# Side-chain changes at the interface of a minibinder and an FMN-binding regulator

The target is an FMN-binding negative transcriptional regulator from Actinomycetes, with the sequence: MFVPDAYRPGDPRWARDVVRGQGLALLAGNGADGPLATHCPVIPWSDLESGTGETGLVGTVLAGHLNRSNPHWSALREGDRALLVFAGPNTYISPTHYGVSPASPTWNFVSVHAHGTIHPLESGEPTMEVIRSTVRTYEEHIGTGWDMTASLPYFEKIVPGVGAFLFRVTAAEGMFKLSQEKPDDIRDRVGSALAGSTEERAREVAATMRRYG

The starting design is a helical minibinder of 93 residues: SDEEVREELRRLLRSRRSMAKRAAEKAGIDFAAEVGDADEEEDEISEEDAGEPLAELLERLRRLERFFGRVSPEIAALYPGHRYREAVRRAER

In silico complex, binder last:
């Protein structure tokens, strides 16, 4: 991904936060009949704080899974190069909010690309470990703290249909297009307009602008 | 509790044993000869038995990690997740 200097992450927390918060990532790869893409649950597997580079993600390991009946699963080979895309908040920005002329419209958006190698896991306990970790991670962050213990025998019946993988990050880019290059008064005006919007996606971008501003 | 920590370690042992056994098979190494069939059978039985001390479970896990690291060092480096590391730290306390 090309990232203009103005939109690079300010520190490693920015990209790590996207990976932690955008748990439904897009797995992209090459198939015999063209591109393959699958939305997958993906969680931090290693400690993301050990990651390096501008994004703080290089050298980290992620874990994900998809349905074994997906043709994408059948296309995966140990150590294949692949891409994980973490899509953050995005909204259209009307030039009305700038209050100047001439002006052009744009999108504010957040995206993290993790390039790496994919490592399919055997069925059984290795896959079950990824599933338990995934549930625990989501229940801690966006769930209710639901206790999976009574459902573990049921999970064991489902696991044969699950394709789990580890993903080693070898390179990553973060795009944080949040009006940072605009004068402070214009940036504040955009942030206020988005925060007051009836559209949730616009309010999410406003919150992201405040978090990193 | 100690019982919750032992249960978590037993799950991790099963997961790591499965991965290490597969890696040994791919490398043409007899997993049973190196690690022992009794460990496999004990783990299946121990799933229902909570009597093994934490220190012994940790020792079994670390021996298995070292074996796995000898057989497939690159793959073995990927499998310890942050939850695995947390469980080990908790058990050491």
């Amino acid at each position: 991904m090309f990232v203009p200097d103005a939109y690079r992450p300010g520190d490693p927390r920015w990209a790590r936060d996207v990976v932690r918060g955008q748990g439904l990532a897009l797995l992209a790869g090459n198939g015999a009949d063209g591109p393959l893409a699958t939305h997958c649950p993906v969680i931090p597997w290693s400690d993301l704080e050990s990651g390096t580079g501008e994004t703080g993600l290089v050298g980290t390991v992620l874990a994900g899974h998809l349905n074994r009946s997906n043709p994408h699963w059948s296309a995966l080979r140990e150590g294949d190069r692949a891409l994980l895309v973490f899509a953050g908040p995005n909204t259209y920005i009307s030039p009305t909010h700038y209050g100047v002329s001439p002006a052009s419209p744009t999108w504010n958006f957040v995206s993290v690309h993790a390039h790496g190698t994919i490592h399919p896991l055997e069925s059984g306990e290795p896959t079950m470990e990824v599933i338990r970790s995934t549930v625990r991670t989501y229940e801690e962050h966006i769930g209710t703290g639901w206790d999976m213990t009574a459902s573990l025998p049921y999970f064991e019946k489902i696991v044969p249909g699950v394709g789990a993988f580890l993903f080693r990050v070898t390179a990553a880019e973060g795009m944080f297009k949040l009006s940072q290059e605009k004068p402070d008064d214009i940036r504040d005006r955009v942030g206020s307009a988005l925060a007051g919007s009836t559209e949730e996606r616009a309010r999410e971008v406003a919150a992201t602008m405040r978090r990193y501003g | 509790s100690d019982e919750e920590v032992r249960e978590e370690l037993r799950r991790l042992l099963r997961s790591r044993r499965s991965m290490a056994k597969r890696a040994a098979e791919k490398a043409g190494i007899d997993f049973a000869a190196e690690v022992g069939d009794a460990d496999e059978e004990e783990d299946e039985i121990s799933e229902e038995d909570a009597g093994e001390p934490l220190a012994e479970l940790l020792e079994r896990l670390r021996r298995l990690e070292r074996f796995f690291g000898r057989v497939s060092p690159e793959i073995a480096a990927l499998y310890p997740g942050h939850r695995y590391r947390e469980a080990v730290r908790r058990a050491e306390r």

All structures and binding outcomes described here are computational predictions, and none comes from an experiment.

The site has two neighbouring parts. One is a charged target helix bearing Glu125, Pro126, Glu129, Arg132, Ser133, Arg136 and Glu140. The other comprises strands carrying Val61, His119, Leu166 and Arg168, and loops carrying Trp45, Leu121 and Glu122. In the starting design, binder helix 1 lies against the target helix, helix 4 meets the strands, and helix 5 reaches both Trp45 and the target helix. Each step begins from the running best, initially the starting design, and is compared with it.

## 1. His82 to Arg

Changing His82 to Arg in binder helix 5 gives a variant predicted to bind more weakly. The histidine rests against target Trp45 and Ser46, and its backbone hydrogen-bonds to that of Trp45. The variant cannot be placed reliably on the target. Since arginine offers the same backbone groups, the likelier difficulty is that a long, charged chain fits here less well than a compact ring. His82 stays.

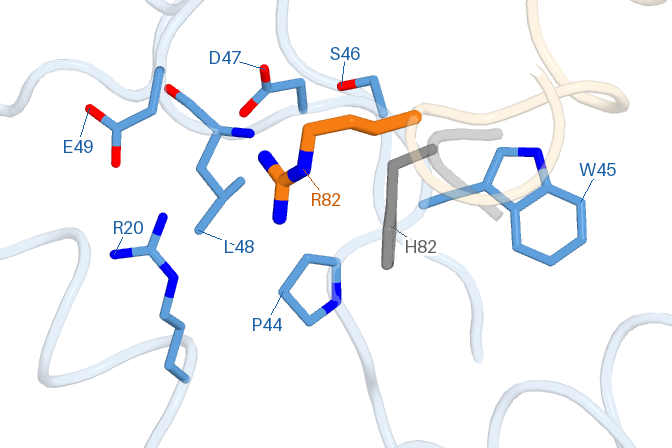
His82 to Arg, overlaid on the earlier pose, with the old side chain in gray, the new one in orange and target residues, including Trp45 and Ser46, in blue. Only one of the repeated predictions is pictured each time, with dashes for its possible hydrogen bonds; the discussion ignores those that don't recur across predictions.

## 2. Ser15 to Tyr, Glu74 to Asp, Tyr79 to Met and Arg83 to Thr

With binder Ser15 changed to Tyr, Glu74 to Asp, Tyr79 to Met and Arg83 to Thr, the modelled interface deteriorates sharply. In the running best, Ser15 hydrogen-bonds to target Glu129, Glu74 grazes Arg168, Tyr79 covers Leu121 and Leu166, and Arg83 pairs with Glu140. No dependable arrangement emerges for the variant, so the loss cannot be traced to any one change. None is kept.

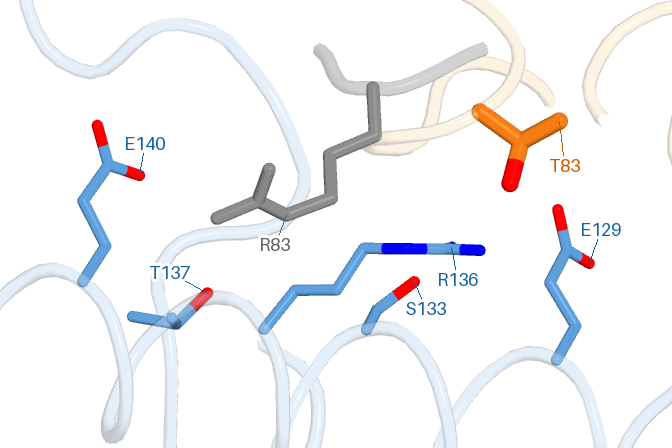
Arg83 to Thr, with target Ser133, Arg136, Thr137 and Glu140.

## 3. Ser15 to Leu

The change of Ser15 to Leu in binder helix 1 is predicted to weaken binding greatly. Serine fits against target Glu125 and Glu129 and hydrogen-bonds to the latter. The variant's position is uncertain, but leucine would remove the hydroxyl and press a larger, nonpolar group against acidic residues, a plausible mismatch. Serine is retained.

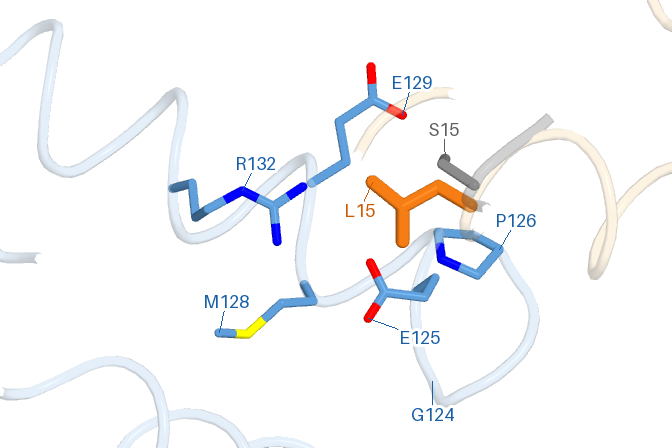
Ser15 to Leu, overlaid on the earlier pose beside target Glu125, Pro126 and Glu129.

## 4. Glu74 to Tyr

When Glu74 in binder helix 4 changes to Tyr, the design is predicted to bind much more weakly and is set aside. The glutamate only brushes target Arg168, and the variant has no well-defined binding mode, so the contacts do not explain a loss this large.

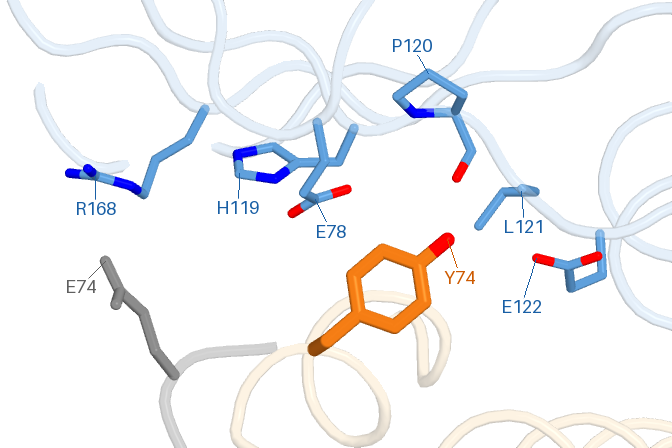
Glu74 to Tyr, superimposed on the earlier pose near target His119 and Arg168.

## 5. Arg16 to Val, Met19 to Ile, Glu74 to Ile and Arg83 to Phe

This step changes binder Arg16 to Val, Met19 to Ile, Glu74 to Ile and Arg83 to Phe, and the modelled interface deteriorates severely. Beforehand, Arg16 and Arg83 form salt bridges with target Glu129 and Glu140 respectively, and Met19 lies on target Pro126. The new side chains cannot form salt bridges, and β-branched residues tend to suit helices less well. Either could matter, but without a trustworthy model of the complex the causes remain open. The set is discarded.

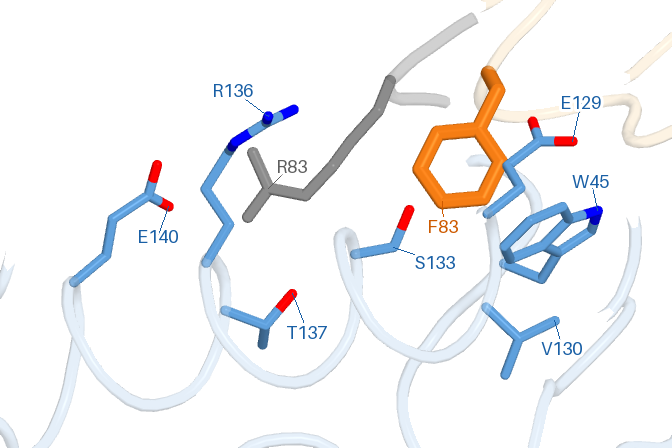
Arg83 to Phe, overlaid on the earlier pose with target Ser133, Arg136 and Glu140.

## 6. Ser15 to Thr

Changing binder Ser15 to Thr is predicted to weaken binding. Threonine retains a hydroxyl that might reach target Glu129, although the variant's contacts cannot be established. The penalty is milder than with leucine, which suggests that this spot beside target Glu125 favors polarity and has little room even for an added methyl group. Ser15 again stays.

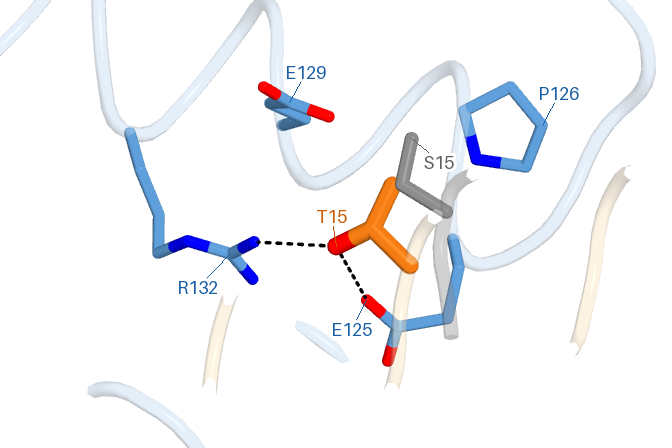
Ser15 to Thr, with target Glu125, Pro126, Glu129 and Arg132.

## 7. Ile75 to Gln

With Ile75 changed to Gln in binder helix 4, predicted binding is far weaker. The isoleucine makes only glancing contact with target Glu78 and His119, and the variant finds no settled placement. The interface offers little explanation; isoleucine may instead support the binder's own packing. The change is dropped.

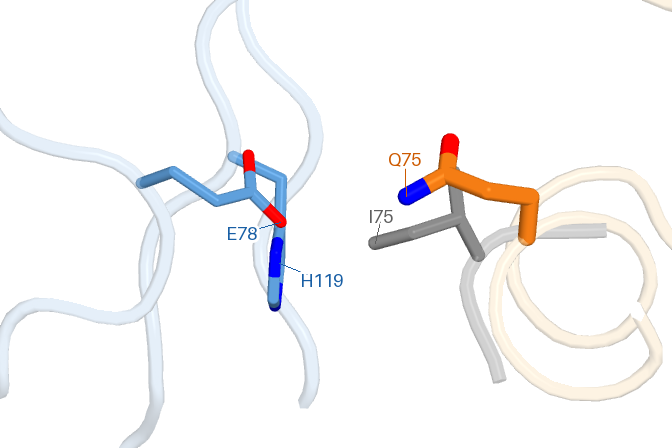
Ile75 to Gln, with target Glu78 and His119.

## 8. Ser18 to Ala

The modelled interface deteriorates on changing Ser18 to Ala in binder helix 1. Serine sits against target Pro126, whereas the alanine's contacts are uncertain. Alanine is similarly small and favors helices, so the missing hydroxyl is the more likely cause, although serine makes no evident hydrogen bond to the target in this design. The running best is unchanged.

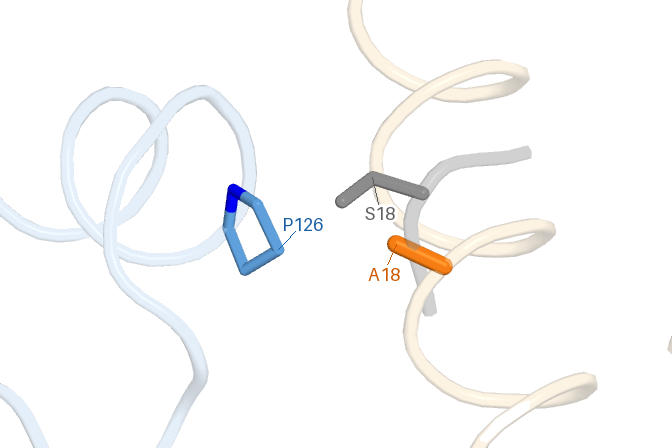
Ser18 to Ala, beside target Pro126.

## 9. Ser18 to Met

Changing binder Ser18 to Met also yields a design predicted to bind more weakly. Methionine could in principle cover more of target Pro126, but no reliable complex supports this. With both a small and a long nonpolar replacement faring worse, the position appears to prefer a small polar residue, and serine remains.

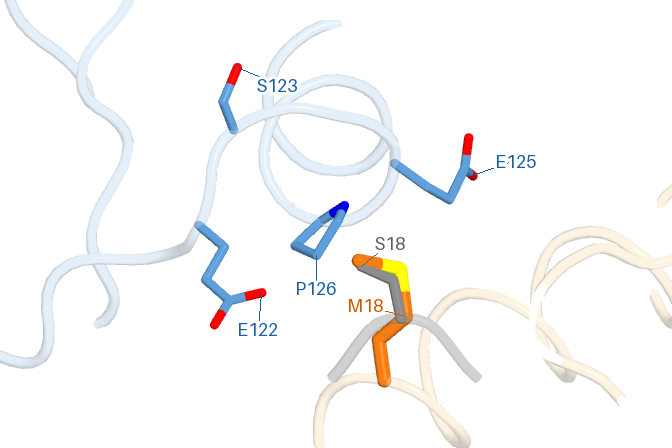
Ser18 to Met, with target Glu122, Ser123, Glu125 and Pro126.

## 10. Arg83 to Phe

With Arg83 to Phe in binder helix 5 as the sole change, the design is predicted to bind much more tightly. Arginine hydrogen-bonds to target Thr137 and pairs with Glu140, but it also holds its positive charge close to target Arg136. Phenylalanine gives up those polar bonds while still lying against Ser133 and Arg136. Elsewhere, binder Glu8 gains a salt bridge to target Arg132, binder Arg11 is no longer near Arg136, and binder His82 leaves Ser46.

Relief of repulsion, together with a flat ring against the target's arginine, plausibly outweighs the lost bonds. The same change was part of step 5, so that loss evidently arose from its companions or from the combination. This variant becomes the running best.

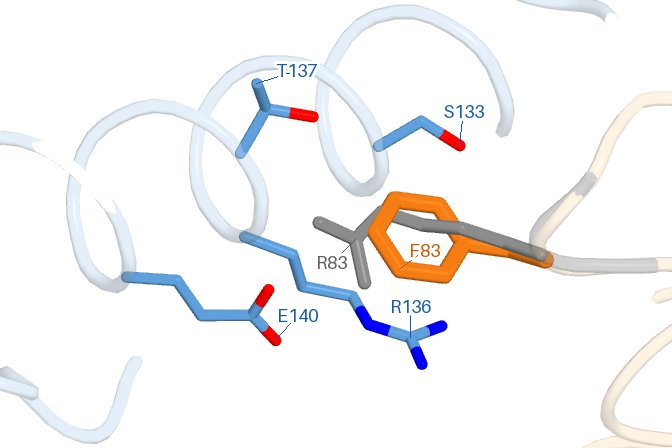
Arg83 to Phe, with target Ser133, Arg136, Thr137 and Glu140.

## 11. Ala23 to Arg

On changing Ala23 to Arg in binder helix 1, the modelled interface deteriorates greatly. Alanine has no persistent contact with the target, while arginine forms salt bridges with its Glu78 and Glu122. Binder Met19 and Leu78 also gain packing, on target Glu122 and Val61 respectively, though the bridge from binder Glu8 to Arg132 disappears. These mostly added contacts do not account for the result, and they show that extra salt bridges need not help. Alanine is kept.

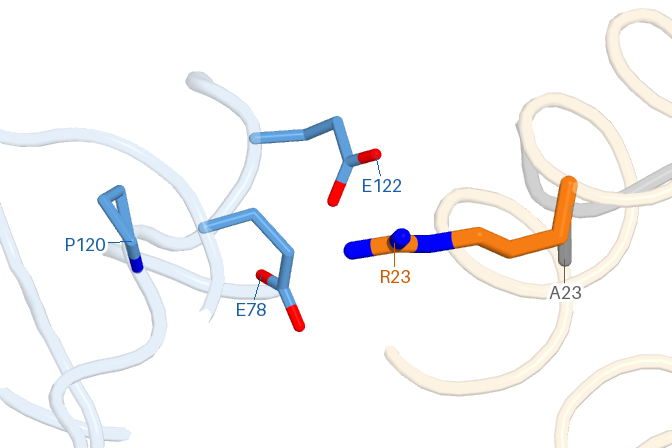
Ala23 to Arg, with target Glu78, Pro120 and Glu122.

## 12. Gly81 to Ser

Changing Gly81 to Ser, in the binder loop before helix 5, improves the modelled interface. Glycine scarcely reaches target Trp45, whereas serine settles against it, and binder Ser18 gains a hydrogen bond to target Glu122. A small side chain may fill space beside the tryptophan while making the loop less flexible. Ser81 joins Phe83 in the running best.

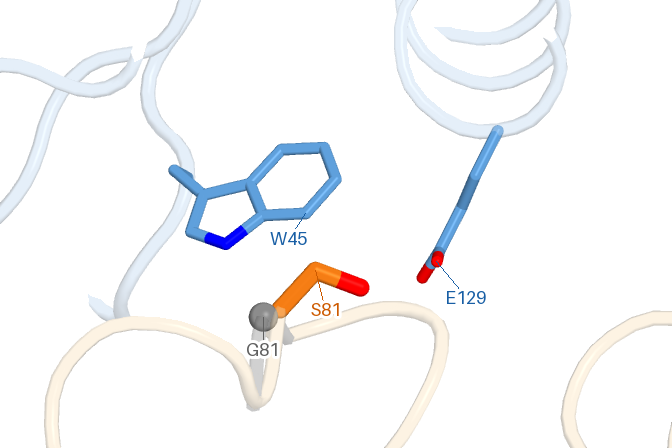
Gly81 to Ser, with target Trp45 and Glu129.

## 13. Arg11 to Asp, Ser15 to Met, Arg16 to Gly and His82 to Gln

The binder changes Arg11 to Asp, Ser15 to Met, Arg16 to Gly and His82 to Gln are together predicted to weaken binding severely. Asp11 turns a repulsion from target Arg132 into a salt bridge, but sits near the like charge of Glu129. Met15 touches target Trp45, Pro126 and Glu129 without serine's hydrogen bond, and Gly16 gives up the salt bridge to Glu129. Gln82 keeps the backbone bond to target Trp45 and adds a hydrogen bond to the Pro44 backbone, but loses the packing against Trp45.

Binder Glu8, Ser18 and Tyr79 also lose contacts. The result agrees with earlier losses at positions 15 and 82, and glycine may destabilize helix 1, but no cause is isolated. None of the changes is carried forward.

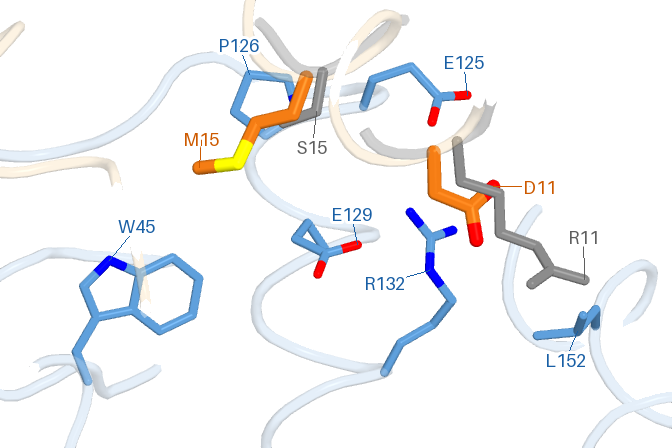
Ser15 to Met and Arg11 to Asp, with target Trp45, Pro126, Glu129 and Arg132.

## 14. Leu78 to Arg

A design with Leu78 changed to Arg in binder helix 4 is predicted to bind far more weakly. Leucine nestles against target His119 and Arg168 and makes a backbone hydrogen bond to Trp45. How the variant would sit is unclear, but a positive charge beside Arg168 would probably replace nonpolar packing with repulsion. Leucine stays.

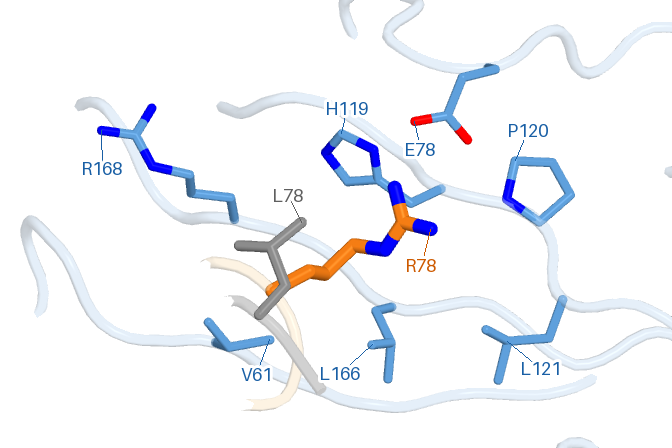
Leu78 to Arg, superimposed on the earlier pose with target Val61, His119, Leu166 and Arg168.

## 15. Met19 to Tyr

When Met19 in binder helix 1 changes to Tyr, the modelled interface deteriorates. Tyrosine preserves the contact with target Pro126 and adds Leu121, but binder Glu8 loses its bridge to Arg132 and binder Ser18 its hydrogen bond to Glu122. The rigid ring may displace the helix where flexible methionine adapts. The change is not kept.

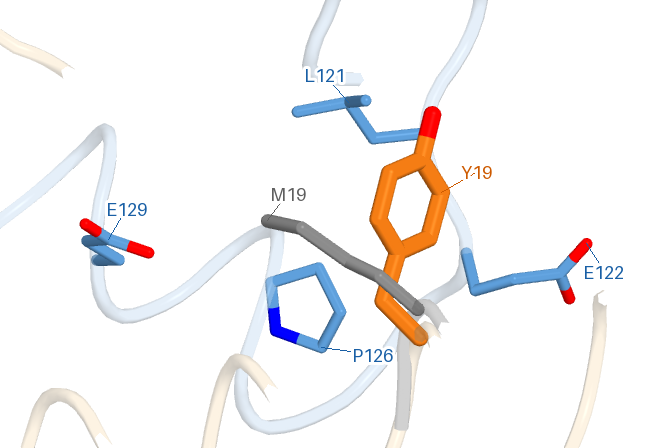
Met19 to Tyr, with target Leu121, Glu122, Pro126 and Glu129.

## 16. Arg22 to His

Changing Arg22 to His in binder helix 1 leaves predicted binding essentially unchanged. Both residues lie against target Glu122, and histidine adds a hydrogen bond to it. That bond may merely offset the loss of arginine's positive charge near an acidic residue. The running best keeps Arg22.

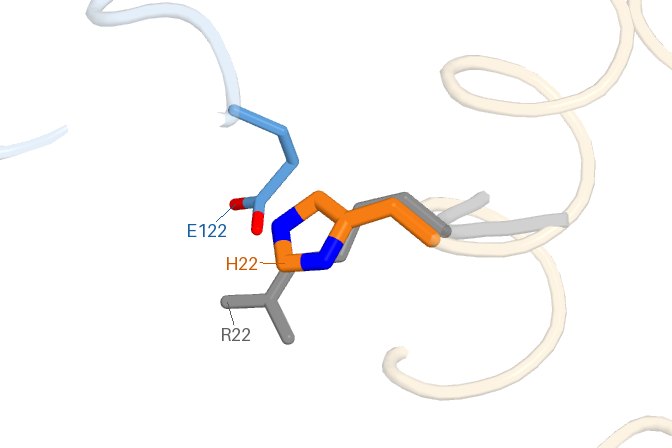
Arg22 to His, beside target Glu122.

## 17. Arg11 to Phe, Asp37 to Glu, Ala77 to Glu and Tyr79 to Gly

With binder Arg11 changed to Phe, Asp37 to Glu, Ala77 to Glu and Tyr79 to Gly, the design is predicted to bind more tightly. Phe11 removes a positive charge beside target Arg132 and spreads across Met128, Glu129 and Arg132. Loop position 37 has no lasting target contact before or after, and Glu77 in helix 4 just reaches target Arg168. Gly79 surrenders tyrosine's packing on target Leu121 and Leu166 but preserves the loop's backbone hydrogen bond to Trp45.

Binder Met19 now meets target Leu121, and binder Ile75 meets His119. Against this, the binder loses the Glu8 bridge to Arg132, the Arg16 bridge to Glu129 and the Leu78 backbone bond to Trp45, and its Arg14 approaches target Arg132. The parallel with step 10 makes Phe11 an attractive explanation, but no variant tests it alone. All four changes are carried forward.

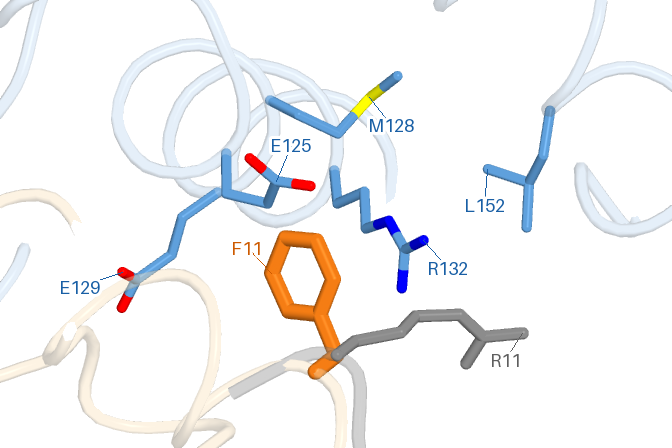
Arg11 to Phe, with target Met128, Glu129 and Arg132.

## The resulting design and what the target favors

The design from step 17 is the best overall and is predicted to bind much more tightly than the starting design, with a confidently modelled interface. It carries Phe11, Glu37, Glu77, Gly79, Ser81 and Phe83.

Its sequence is: SDEEVREELRFLLRSRRSMAKRAAEKAGIDFAAEVGEADEEEDEISEEDAGEPLAELLERLRRLERFFGRVSPEIAELGPSHFYREAVRRAER

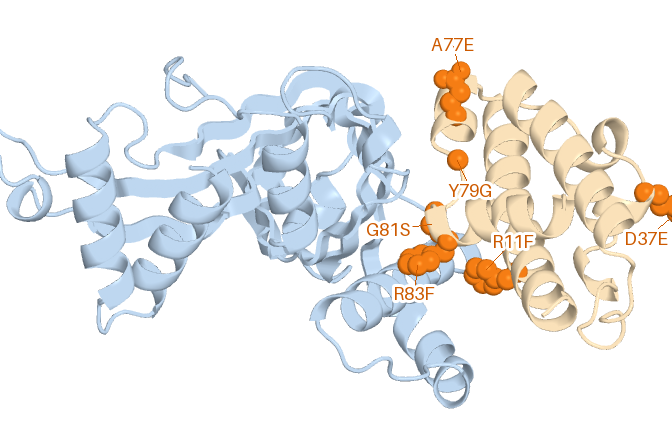
The whole final complex, with the target in pale blue, the binder in pale orange and the side chains that differ from the start as orange spheres.

Along the target helix, the predictions favor aromatic rather than positive side chains opposite Arg132 and Arg136. The evidence is direct for binder Phe83 and only suggestive for Phe11. Opposite the acidic stretch from target Glu122 to Glu129, they favor small hydroxyl-bearing residues, Ser15 and Ser18, with flexible Met19 covering target Leu121 and Pro126. Binder position 22 accepts either arginine or histidine.

On the target's strands, the predictions favor nonpolar binder residues: Ile75 against His119, and Leu78 against Val61, His119, Leu166 and Arg168. Target Trp45 is held by backbone hydrogen bonds from binder Gly79, Pro80 and His82, and by packing from small Ser81 and the ring-bearing His82. In the final model, binder Ser81 also hydrogen-bonds to target Glu129 and Ser133, and binder Glu74 makes a backbone hydrogen bond to Arg168.

The predictions disfavor larger residues at binder position 15, nonpolar ones at 18, tyrosine at 19 or 74, glutamine at 75, and arginine at 23, 78 or 82. Although the site is rich in charges, they favor close packing and the avoidance of like charges over the addition of salt bridges.